Scientist: The target is a bacterial YopX domain-containing protein: MLKIKDFIFQDDWGDRRSCLMFFKADREESASWAVDIGFKPGDFEGNEISPSICINPIDTDKSDVKELVGTTFSVKTVEESEEREDSFYIYENEPLIEYRIEVLDIVEAKAHIKCNGVLILDGYAEPWIEERFEIDSWIPVIESVQDWDKLAL

The starting binder is a nanobody: QVQLQESGGGLVQPGGSLRLSCAASGSINSNSIAGWYRQTPGNQRELVATISPKDRALYADSLKGRFTISRENAENTVYLQMNSLKPEDTAIYYCKYTPRGYSSPDEEYWGQGTQVTVSS

Where do they meet?

Colleague: Every structure and change in binding here is a prediction, not a measurement. Numbering is sequential along each chain, with no antibody scheme. The binder's CDR2 loop lies against target F23, N56, P57 and R84. In CDR3, R100 forms a salt bridge with target D36, while Y102 and S103 rest on target Y89. I33 in CDR1 meets target W148.

Scientist: The first trial edits the binder from K to F at position 54 and G to F at position 101. Is it tighter or looser than the start?

Colleague: Looser, by prediction. K54 in CDR2 hydrogen-bonds to the backbone of target E83, which a phenyl ring cannot do, and G101 in CDR3 lies close enough to bond with target S52. The variant cannot be placed reliably, so either edit could be responsible. The start remains the incumbent, our best so far.

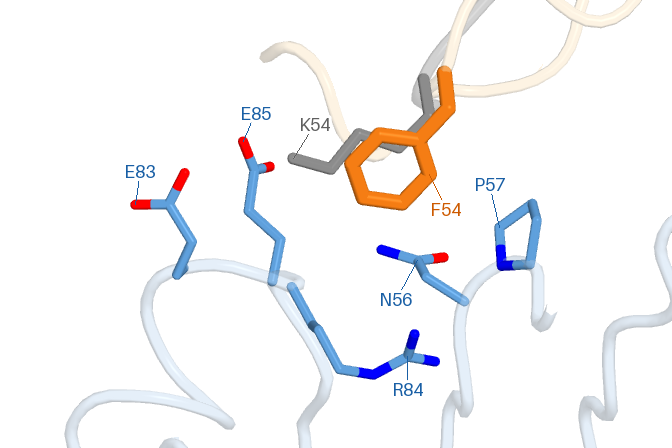
K to F at position 54, with the old side chain gray, the new one orange, and target residues including E83, R84 and E85 blue. In every panel, a dashed line is a polar contact in that particular model; the discussion ignores those that don't recur across predictions.

Scientist: Tell me if K to N at position 54, Y to I at position 59 and R to H at position 100 compromise binding.

Colleague: Yes, predicted binding is compromised. The new arrangement is uncertain, but a shorter, mostly neutral histidine would probably lose the salt bridge to target D36. The loss of K54 may also matter, while binder Y59 only grazes target V145.

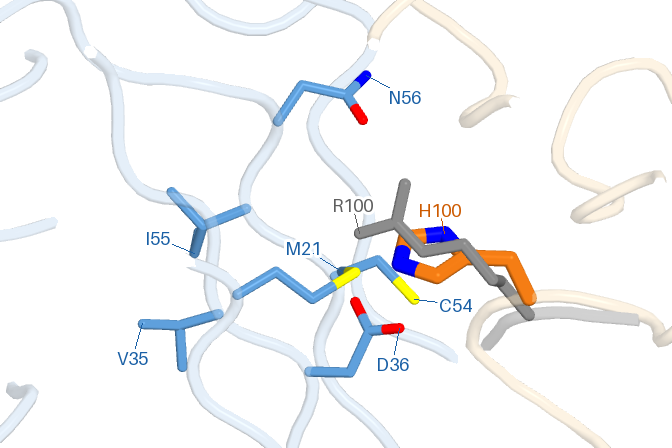
R to H at position 100, overlaid on the earlier pose near target D36, C54 and N56.

Scientist: Following R to N at position 56 and S to D at position 103, how does binding compare?

Colleague: It is predicted to be comparable, so the incumbent stays. In CDR2, asparagine keeps arginine's contact with target F23 and its hydrogen bond to target S32, perhaps the essential parts. D103 leaves target Y89 and binder K54 loses its contacts, but R100 may compensate by reaching target M21 and I55.

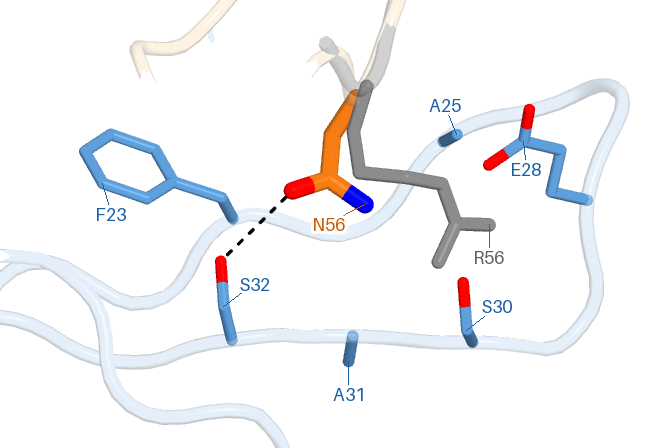
R to N at position 56, with the old binder overlaid on the new pose near target F23, A25 and S32.

Scientist: Is a variant with R to E at position 56 and A to V at position 57 tighter or looser?

Colleague: Looser in the modelling, with no dependable structure. Glutamate reverses the charge and cannot donate a hydrogen bond, which may spoil the fit at target S30 and S32. Valine also adds bulk where alanine brushes target F23.

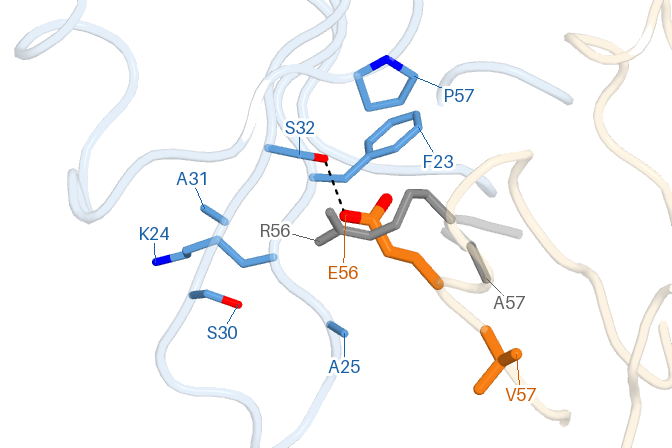
R to E at position 56 and A to V at position 57, near target F23, S30 and S32.

Scientist: Do S to T at position 52, S to D at position 103 and D to Y at position 106 compromise binding?

Colleague: They don't; they strengthen predicted binding, and all three enter the incumbent. In CDR2, threonine's extra methyl accompanies firmer contact with the ring of target F23. In CDR3, Y106 skims target D12 and R17, while D103 again leaves target Y89. Better packing is plausible, but no edit is isolated.

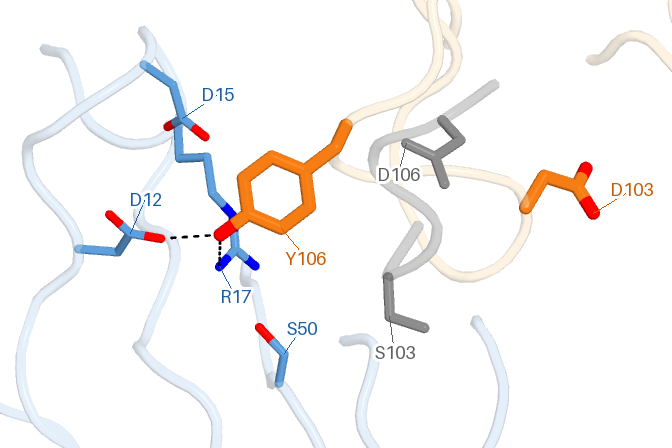
S to D at position 103 and D to Y at position 106, with the old binder overlaid on the new pose near target D12 and R17.

Scientist: After G to R at position 101, how does the binder compare with that incumbent?

Colleague: It is expected to bind worse. Glycine sits lightly among target S52, C54, Y89 and N93. The variant's placement is unresolved, but arginine probably crowds that space or restricts the loop's backbone.

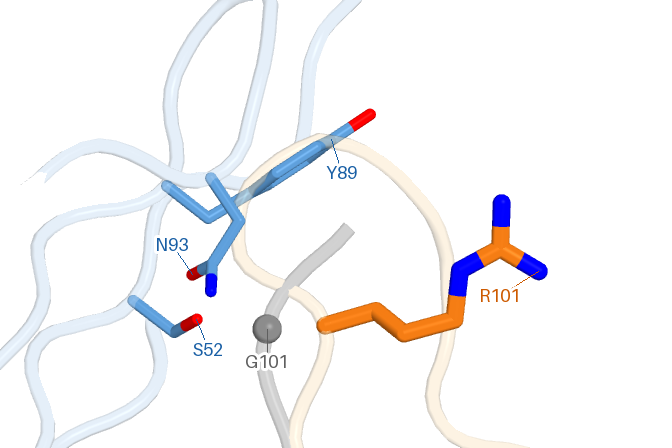
G to R at position 101, overlaid on the earlier pose near target S52, Y89 and N93.

Scientist: Take N to R at position 31, K to H at position 54 and R to P at position 56. Tighter or looser?

Colleague: Looser, as computed, and its geometry is unclear. All three original residues make hydrogen bonds: N31 in CDR1 to target N56 and S87, K54 to target E83, and R56 to target K24, S30 and S32. Proline cannot donate any, though the blame may be shared.

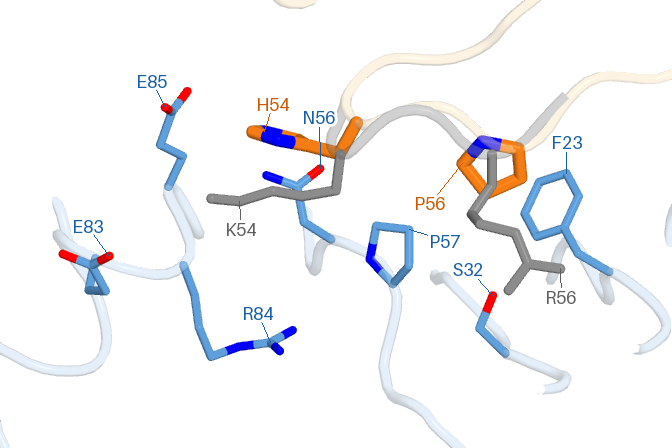
R to P at position 56 and K to H at position 54, near target F23, S32 and E83.

Scientist: Tell me if T to V at position 98 compromises binding.

Colleague: No, predicted binding is intact, though the edit is not kept. Neither of these similarly shaped side chains holds a steady target contact from this CDR3 position, so the hydroxyl seems dispensable.

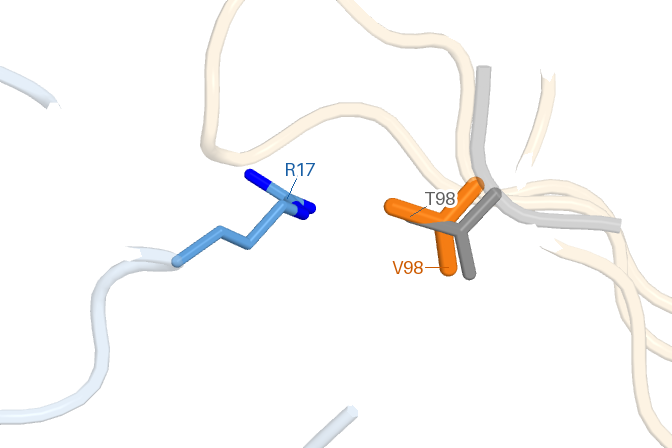
T to V at position 98, near target R17.

Scientist: Following Y to L at position 102, how does binding compare?

Colleague: Comparably, by prediction, and the incumbent stands. This CDR3 residue trades a glancing contact with target Y89 for a backbone hydrogen bond to target R16, and binder G101 gains one to target N93. Extra hydrogen bonds need not bring a net gain.

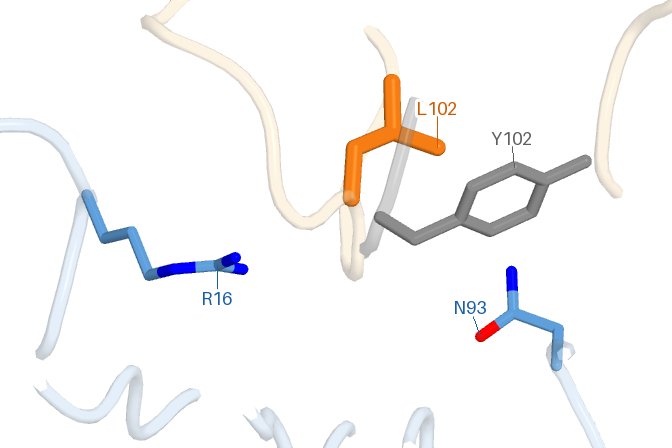
Y to L at position 102, with the old binder overlaid on the new pose near target R16 and N93.

Scientist: Does Y to P at position 106 make a tighter or a looser binder?

Colleague: Neither; computed affinity roughly matches the incumbent, so tyrosine stays. Faint contacts with target D12 and R17 give way to one with target D15. Binder R56 gains a salt bridge to target D59 while N31 loses its bond to target N56, changes that may cancel.

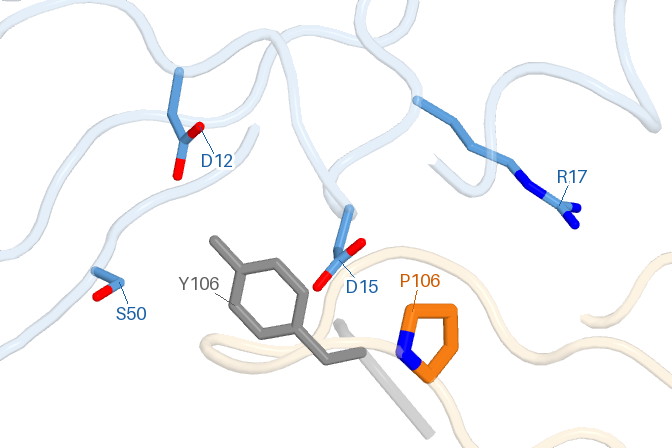
Y to P at position 106, near target D12, D15 and R17.

Scientist: Do K to F at position 54 and G to Y at position 101 compromise binding?

Colleague: Yes, modelled binding suffers, and no trustworthy structure emerges. As in the first trial, rings replace both the lysine that bonds to target E83 and a closely surrounded glycine. The arginine result at 101 suggests that losing glycine could suffice.

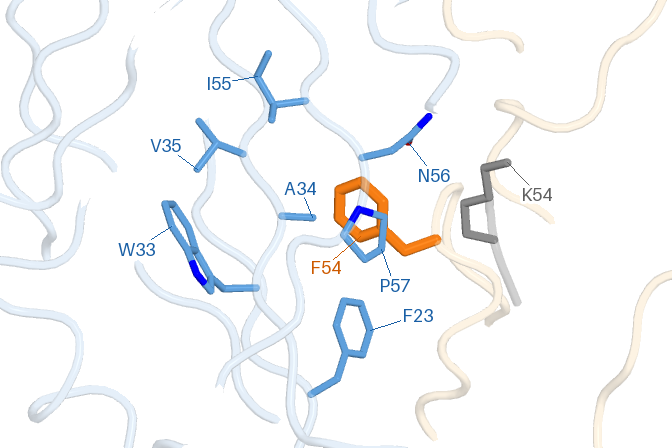
K to F at position 54, overlaid on the earlier pose near target F23, N56 and P57.

Scientist: Following I to N at position 33, how does the binder compare?

Colleague: It is predicted to bind better and becomes the incumbent. The local contacts don't explain why: isoleucine rests against target W148, whereas asparagine has no stable partner. The benefit may be indirect, since binder Y37 now hydrogen-bonds to target R16, K54 forms a salt bridge with target E85, and L58 meets target M21. Binder N31 does lose its bond to target N56.

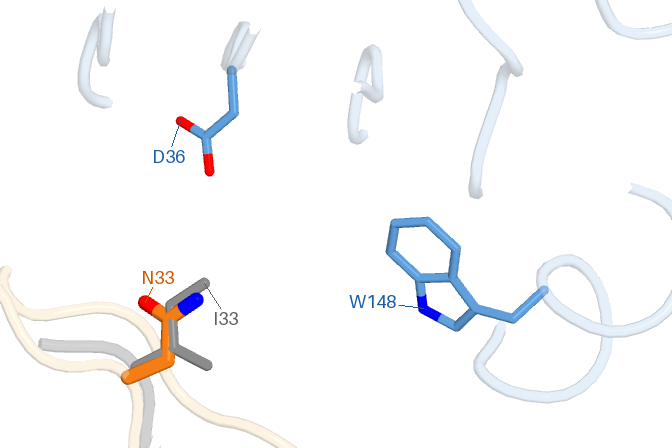
I to N at position 33, near target D36 and W148.

Scientist: With N to F at position 31, L to K at position 58 and Y to N at position 102, is it tighter or looser?

Colleague: Far looser, by prediction, with no clear placement. L58 in CDR2 covers target M21 and F23, a greasy patch where lysine's charge would probably be costly. Binder N31 and Y102 make only light contacts, but their replacements could contribute.

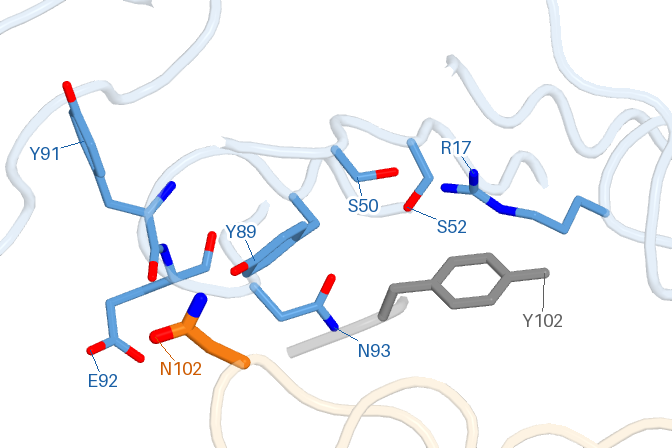
Y to N at position 102, overlaid on the earlier pose near target R17, S50, S52 and Y89.

Scientist: Tell me if D to G at position 55 and E to D at position 108 compromise binding.

Colleague: They don't; computed binding strengthens, and both are carried forward. Neither position, in CDR2 and CDR3 respectively, steadily touches the target before or after, so contacts offer no explanation. Glycine might ease the CDR2 turn.

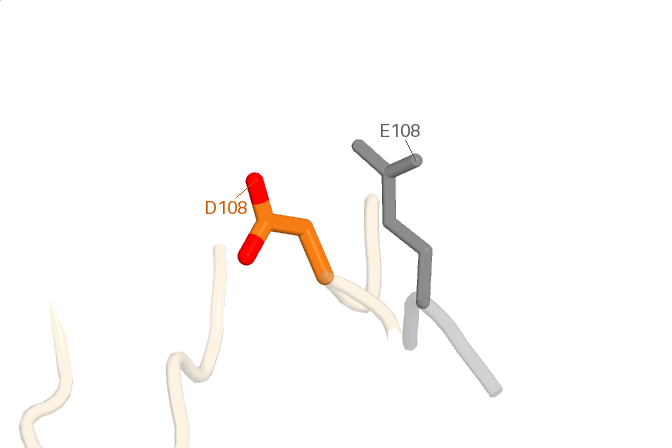
E to D at position 108, with no target residue near enough to draw.

Scientist: After R to K at position 100, how does binding compare with the incumbent's?

Colleague: It is predicted to be far better, and the edit is kept. Arginine pairs with target D36 and contacts target C54 and N56. With lysine the binder shifts: K100 lies against target Y89, and its backbone hydrogen-bonds to target R17 and S52. Binder N33 takes over target D36, L47 meets target R16, and P53 meets target N56. The charge is unchanged, so the gain probably comes from this reseating.

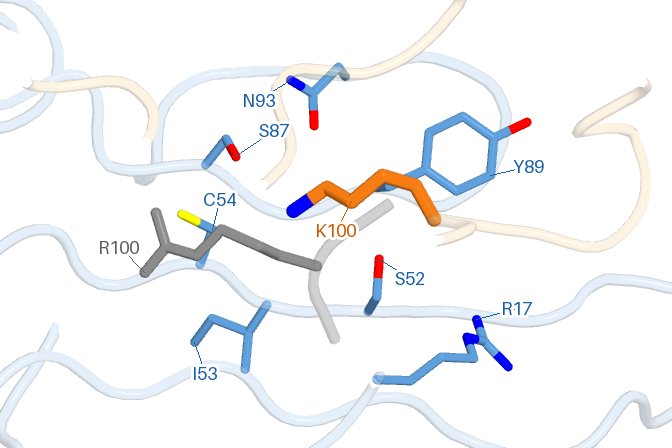
R to K at position 100, with the old binder overlaid on the new pose near target R17, S52 and Y89.

Scientist: Consider T to S at position 52, R to T at position 56 and Y to W at position 59. Tighter or looser?

Colleague: Far looser in the modelling, with the new contacts unknown. Binder R56 now has a salt bridge to target E29 besides its hydrogen bonds, and threonine lacks both the charge and the reach. Serine may weaken T52's packing against target F23 and P57. Binder Y59 bonds to target V145 through its backbone, so tryptophan's effect is harder to judge.

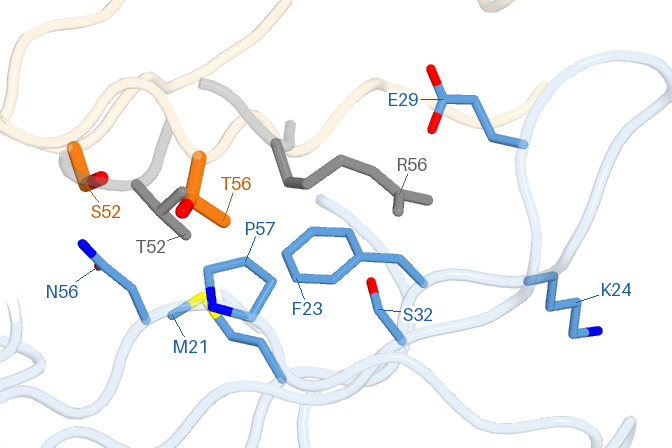
R to T at position 56 and T to S at position 52, near target F23, E29, S32 and P57.

Scientist: Do S to G at position 30 and K to F at position 100 compromise binding?

Colleague: Yes, severely, by prediction, and the variant has no settled placement. Binder S30 in CDR1 has no lasting target contact, so suspicion falls on a rigid ring disturbing K100's fit among target R17, S52 and Y89. Glycine could also loosen CDR1.

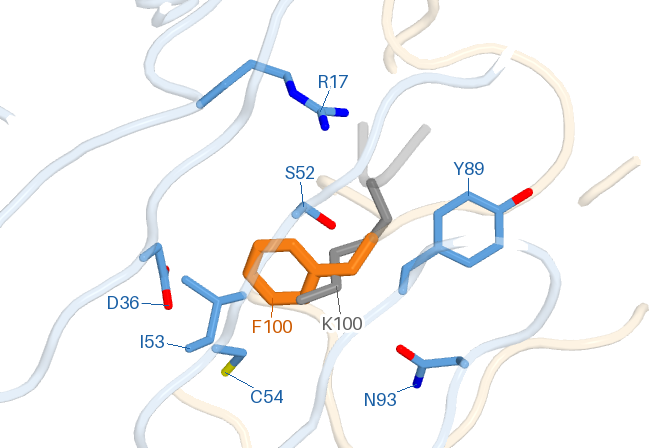
K to F at position 100, near target R17, S52 and Y89.

Scientist: Which design is best overall?

Colleague: The incumbent carrying N33, T52, G55, K100, D103, Y106 and D108, predicted to bind far better than the start, with a confidently modelled interface: QVQLQESGGGLVQPGGSLRLSCAASGSINSNSNAGWYRQTPGNQRELVATITPKGRALYADSLKGRFTISRENAENTVYLQMNSLKPEDTAIYYCKYTPKGYDSPYEDYWGQGTQVTVSS

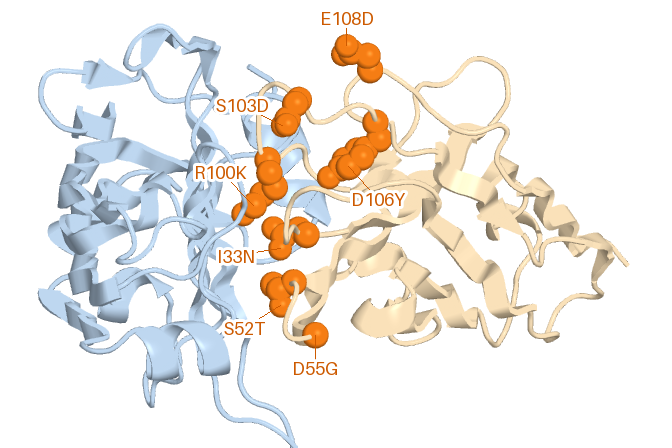
The whole final complex, with the target pale blue, the binder pale orange and side chains that differ from the start as orange spheres.

Scientist: What does this target want from a binder?

Colleague: The predictions favor a CDR2 that covers the nonpolar patch at target M21, F23 and P57 with T52 and L58, alongside long, positive side chains: K54 for target E83 and E85, and R56 for target E29 and S32. In CDR3 they favor lysine at 100, against target Y89, and glycine at 101. A small polar residue at 33 suits target D36, while framework Y37 and L47 engage target R16. Binder positions 98, 102 and 106 tolerate the single edits tried, though those precede the shift in pose.

The predictions argue against bulk at 101. Less certainly, since these edits come in groups, they disfavor replacing K54, putting rings at 100 or a charge at 58, and using glutamate, proline or threonine at 56, where asparagine appears tolerated.